Designing a minibinder for an EthD family reductase

The starting design is a 72-residue helical minibinder that rests its first two helices against the target, an EthD family reductase from Actinomycetota.

Target sequence: MSKEPQTFAKWVVIWNLPPDTDVEAWEEWYWGHHVPLAIKMPGQVKYTVSKVEHVMYGAGYYRIAEQFFPDMDTLLASINSPEGKAVADDAGEFVVDLQLLASVETDVALDN

Starting binder sequence: NESESDADLTPEERWERLRRRLARRNRERGGLRPGEIRVIISAFVDFYRNYGNDPEAFQRYLEEVLRRWRQQ

Predicted structure:
């Protein structure tokens, strides 16, 4: 038992755009304003954003954001911080079908 | 009256114009109100700290929090 898998607490935000959204304008806001606010959230050790390129089955989503923290207490303190509240307020009317998830992430070793 | 293209606006002005265009459609489509995401997050953290992980109880708690908040 010389090695245990590393775990993180992960904040996951998934959404769609409102109907008839000007996607170019939305992306300008996202990268120019929203992401800079989210970077300031305390305690995160990794932050990734993705854009859904294809919906293979089901209703689908437009984007996924993931923020990684050492543990759940750090995640909760971050989303409840002034910075986390500012990010939540900034998202406001820009998103629909919002999913907010806090999960435990476990790295699974691959055979490479 | 002179009109300006988006290219003549500051980023902040373009973002605010976008926000106004989306606000009505989002609310008419059952989207969240301004500030509602923050309220949901605060409610979860408060509930979890006091009661731990109880998803069914949290959903009942959140429904009441949002009902009161939306009446302001």

The binder's first helix lies along target W26, W29, E93 and F94, and its second runs past target L76, I79 and A88. All structures and outcomes here come from computer predictions of the interface, not from measurement.

Each candidate is made from, and compared with, the best design so far. Residues belong to the binder unless marked as the target's.

If a candidate with R14N, R21W, I37D and S42T were built, would it beat the starting design?

Prediction: Probably not; it would fall far short. No reliable pose emerges. R14 had formed a salt bridge with target E28, and I37 had nestled against target A88, A91 and L98, a nonpolar patch likely to suit aspartate poorly.

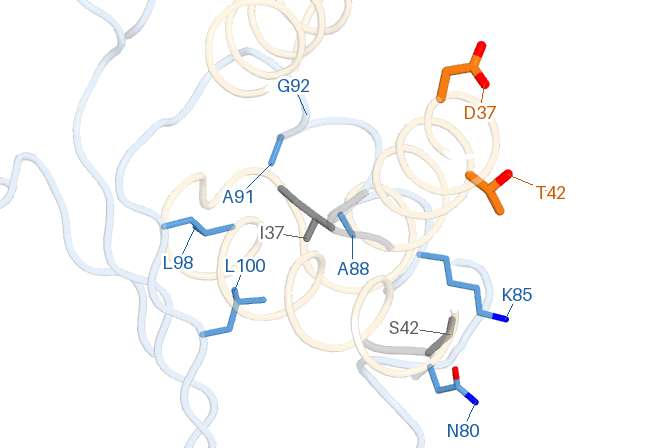
I37D and S42T, overlaid on the earlier pose near target N80, A88 and L98, with old side chains gray, new ones orange and target residues blue. Here and below, any dashes link polar atoms that lie close in one sampled model; the discussion ignores those that don't recur across predictions.

Do A23R, R29W, G35E and S42M do anything to binding?

Prediction: Yes, they weaken it. R23 adds a salt bridge with target E93, and W29 touches target P19 as arginine did. Elsewhere V45 loses target L76, though the contacts reveal no clear cause for the decline.

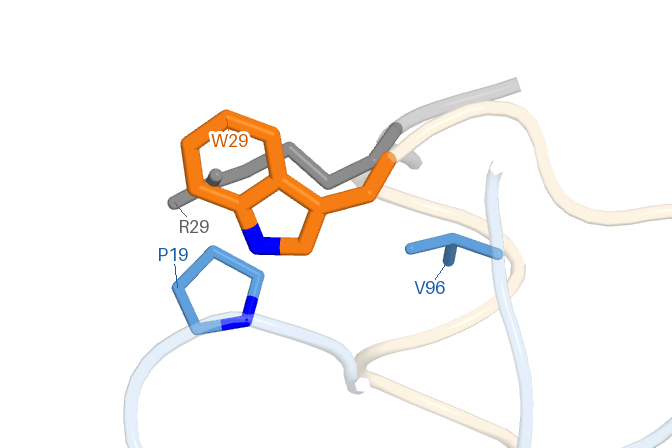
R29W beside target P19 and V96.

In which direction do L22A and R25Y push binding?

Prediction: Upward. In the first helix, A22 keeps target F94 but gives up leucine's contacts with target P18 and T21. Where R25 only grazed the target, Y25 lies against its P18, P19 and V96, and R21 gains a hydrogen bond to the backbone of target P19. An aromatic ring plausibly suits this proline-rich surface. Both mutations carry forward.

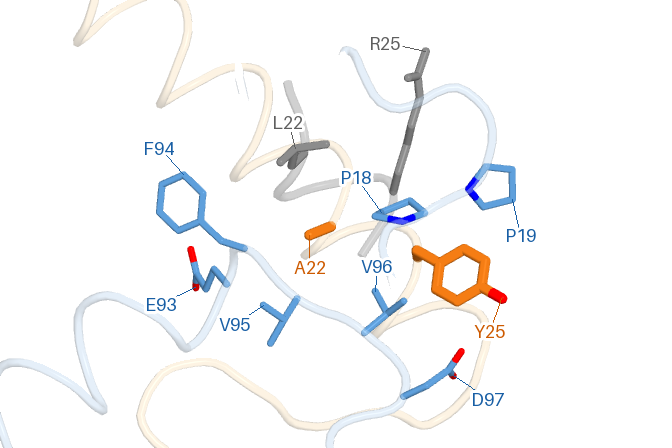
L22A and R25Y near target P18, P19, F94 and V96.

Is the candidate with S3D, I37L, R38T and S42R a weaker or stronger partner?

Prediction: Weaker, it appears. In the second helix, L37 trades target A91 for target L100. T38 replaces a salt bridge to target D89 with a hydrogen bond, while R42 brings positive charge near target K85. Either electrostatic change could hurt.

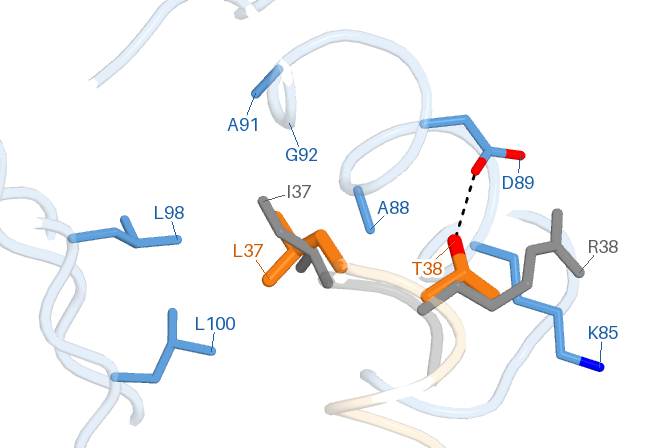
I37L and R38T near target K85, D89, L98 and L100.

True or false: R19S with Y25K would favor binding.

Prediction: False; the pair would strongly disfavor it. S19 keeps target F94 but loses target E93. K25 forms a salt bridge with target D20, apparently poor compensation for tyrosine's nonpolar contacts.

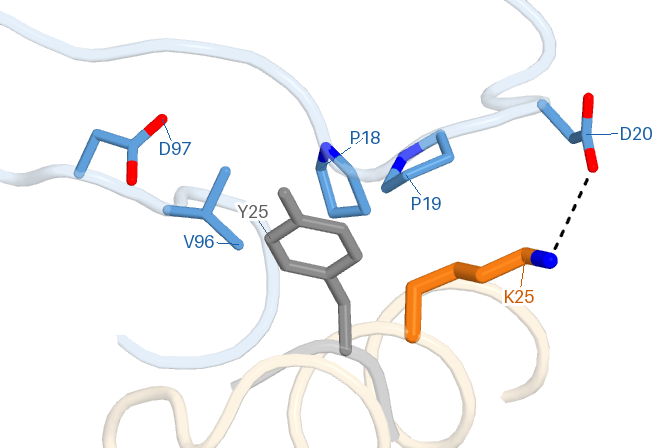
Y25K near target P18, P19, D20 and V96.

Gain, loss or no change from S42R and Y48R?

Prediction: No real change. Position 42 stays at the margin of the interface. R48 meets target M72 and L76 as tyrosine did, perhaps because arginine's long stem can stand in for the ring. Neither mutation is kept.

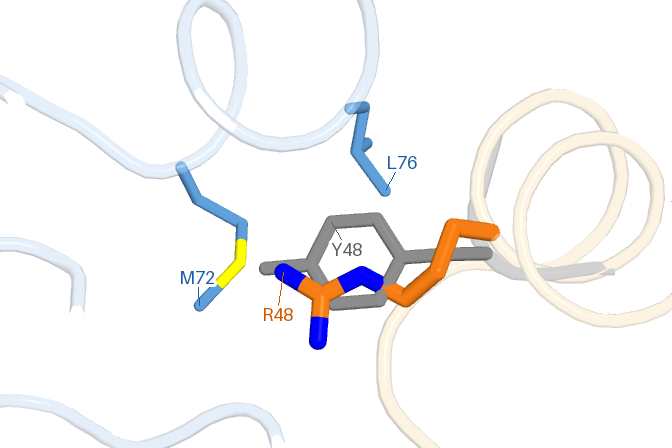
Y48R beside target M72 and L76.

Would a candidate carrying R19A, N26F, L32A and P34K outdo the best design so far?

Prediction: Probably not; it would trail badly. Its placement is uncertain. Alanine lacks R19's reach toward target E93, and phenylalanine cannot make N26's hydrogen bond to the backbone of target V95, so either may contribute.

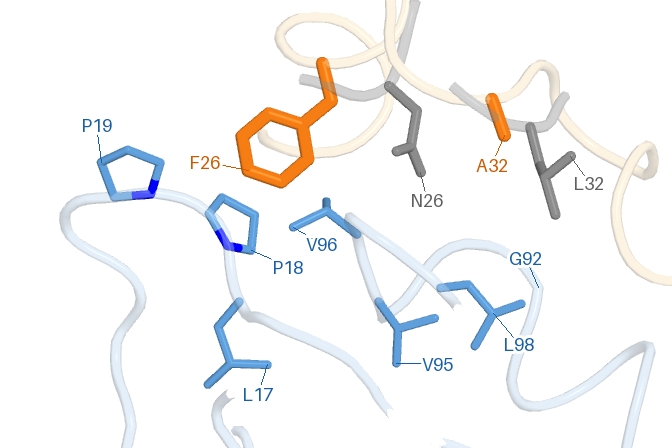
N26F and L32A, overlaid on the earlier pose near target V95, V96 and L98.

Do R19N and R49F affect binding at all?

Prediction: Yes, they weaken it greatly. The shorter, neutral N19 holds target F94 but loses target E93. R49 had only brushed the target and F49 makes no lasting contact, so position 19 is the likelier cause.

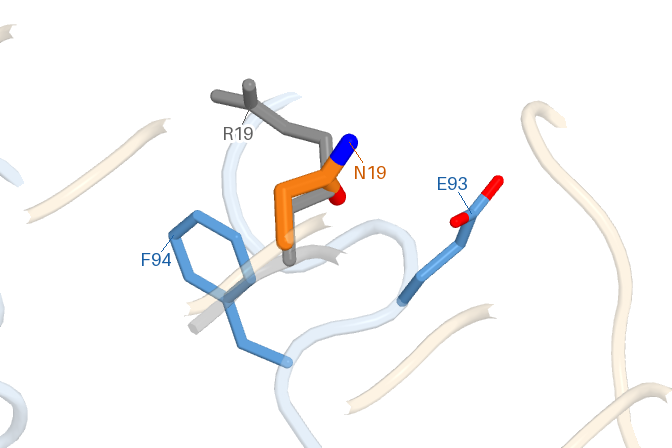
R19N beside target E93 and F94.

Which way do R14T and L18S move binding?

Prediction: Downward. T14 loses the salt bridge with target E28. L18 had fitted against target A25, W26 and F94, whereas small, polar S18 hardly reaches the surface, probably leaving this hydrophobic patch underfilled.

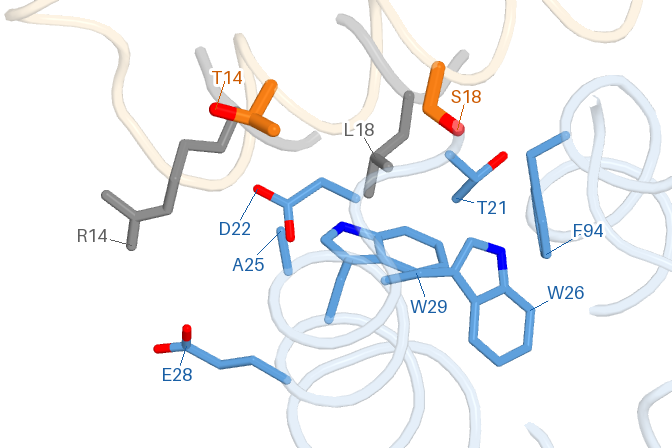
L18S and R14T near target A25, W26, E28 and F94.

Do L18F, R19W, R21Q and I40Y make a weaker or stronger partner?

Prediction: Much weaker, it appears. The model finds no dependable arrangement. Neighboring rings at 18 and 19 may crowd target W26 and F94, and R19's charge is gone, but these explanations are tentative.

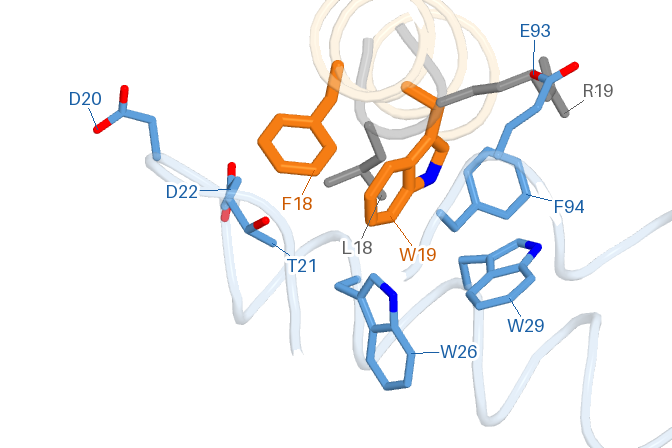
L18F and R19W near target W26, W29, E93 and F94.

True or false: R19M, S42V, F44Q and R49K would improve binding.

Prediction: False; binding would suffer greatly. The candidate cannot be placed with confidence. Methionine offers length without charge near target E93, and glutamine replaces a ring that covered target L76 and A102. Both are plausible liabilities.

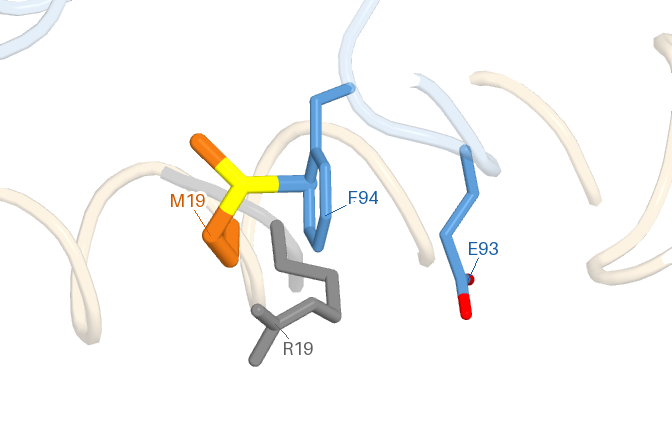
R19M beside target E93 and F94.

Gain, loss or no change from L18F and A22N?

Prediction: A large loss. F18 keeps target W26 and F94 but shifts from target A25 toward target P18 and T21. N22 loses alanine's contact with target F94, and R21's hydrogen bond disappears. The added bulk may unsettle the first helix.

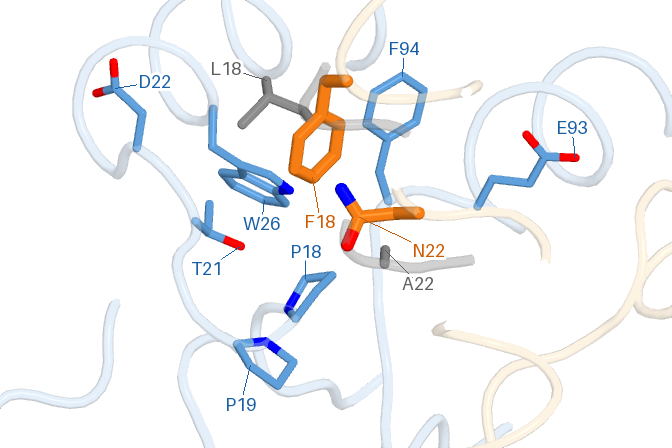
L18F and A22N near target P18, T21, W26 and F94.

Assuming R14S, R19Y, R38A and I41L were built in, would the candidate beat the best design so far?

Prediction: Probably not, by a wide margin. No trustworthy pose results. The arginines facing target E28, E93 and D89 all go, which likely costs electrostatic attraction. I41's fit against target W11 and I79 may also change.

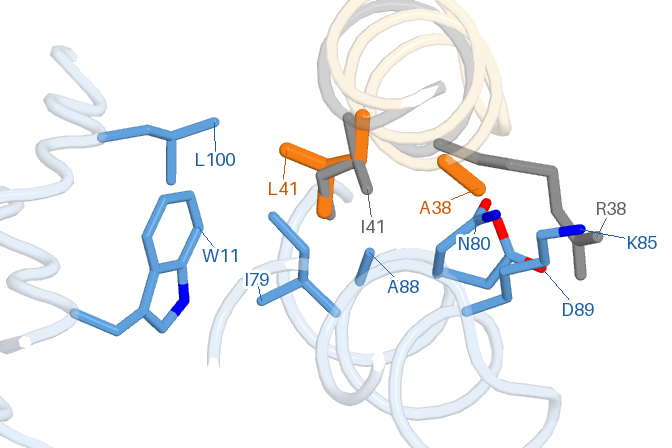
I41L and R38A near target W11, I79, K85 and D89.

Do A22L and L32R do anything to binding?

Prediction: Yes, they reduce it. In the loop, R32 adds hydrogen bonds to the backbone of target G92 and V95. However, L22 reaches only target F94, as alanine did, while L18 loses that ring and R19 loses target E93. Leucine may crowd its neighbors now that Y25 is present.

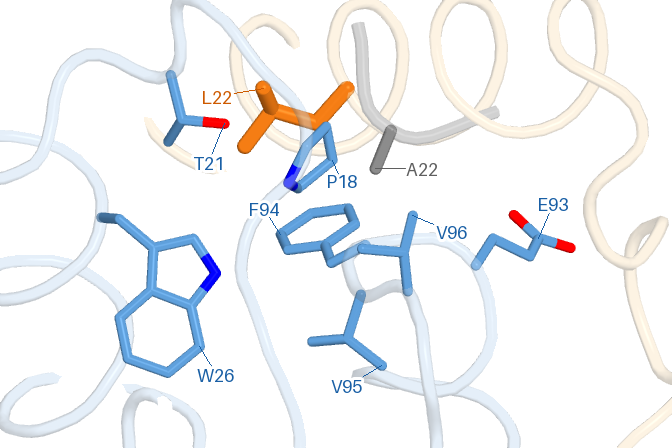
A22L near target P18, W26 and F94.

In which direction do R19Y and A23K push binding?

Prediction: Sharply downward. Y19 still touches target E93 and F94, and K23 merely skims target E93. R21 loses its backbone hydrogen bond, and F44 loses target A102. Contact alone seems insufficient at 19, suggesting that arginine's charge matters.

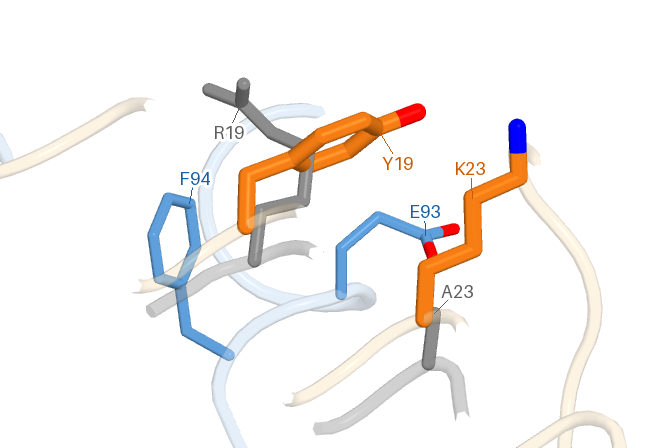
R19Y and A23K beside target E93 and F94.

Is the R19L and R21W candidate a weaker or stronger partner?

Prediction: Far weaker, it appears. L19 retains target F94 but not target E93. W21 only brushes the target's P18 to T21 loop, which arginine had both leaned on and hydrogen bonded to. Hydrophobic side chains seem poor substitutes for this pair.

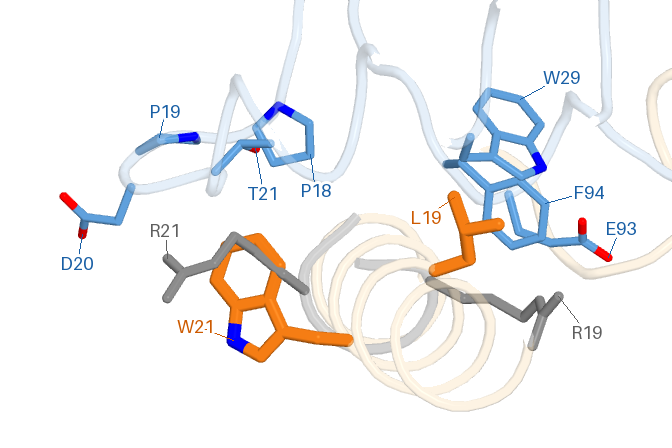
R21W and R19L near target P18, P19, E93 and F94.

True or false: W15Q, L18I, I37V and W69H would favor binding.

Prediction: True. I18 keeps target A25, W26 and F94 and adds target D22. Q15 retains only target W29, V37 keeps target A88 and L98, and position 69, in the third helix, stays off the interface. Compact side chains may seat the helices better, but the contacts do not explain the gain or single out a mutation. All four carry forward.

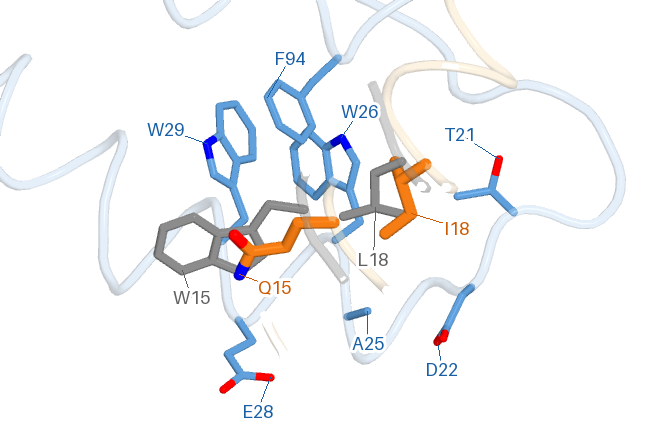
L18I and W15Q near target D22, W26, W29 and F94.

The best design overall combines W15Q, L18I, L22A, R25Y, I37V and W69H. It has a confidently modelled interface and is predicted to bind far better than the start.

Final binder sequence: NESESDADLTPEERQERIRRRAARYNRERGGLRPGEVRVIISAFVDFYRNYGNDPEAFQRYLEEVLRRHRQQ

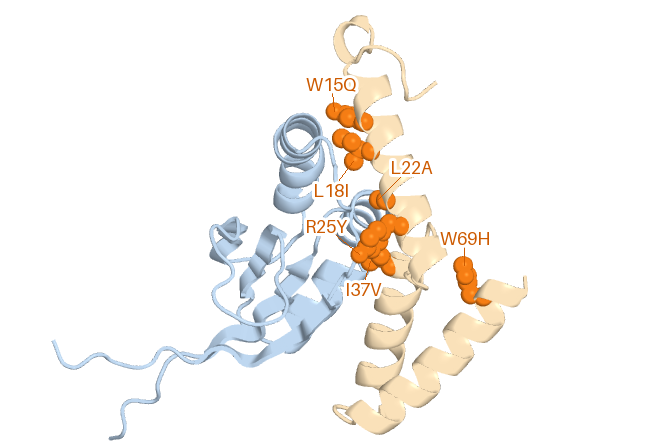
The final complex, with the target pale blue, the binder pale orange and side chains that differ from the start as orange spheres.

What does this target want? Because mutations come in groups, each preference is an inference. Along the first helix, the predictions favor a medium aliphatic side chain at 18 against target W26 and F94, alanine at 22, and tyrosine at 25 over target P18, P19 and V96. They consistently favor arginine at 19, which forms a salt bridge with target E93 in the final model. R21 and N26 appear worth keeping beside the target's loops.

Along the second helix, they favor a compact nonpolar residue at 37 and arginine at 38 facing target D89, with I41, F44 and V45 covering the hydrophobic surface around target W11, L76 and I79. Position 48 appears to accept tyrosine or arginine.

The predictions argue against replacing R19, putting serine or phenylalanine at 18, enlarging 22, or placing aspartate at 37. They also caution against trading a good nonpolar fit for an extra salt bridge or hydrogen bond.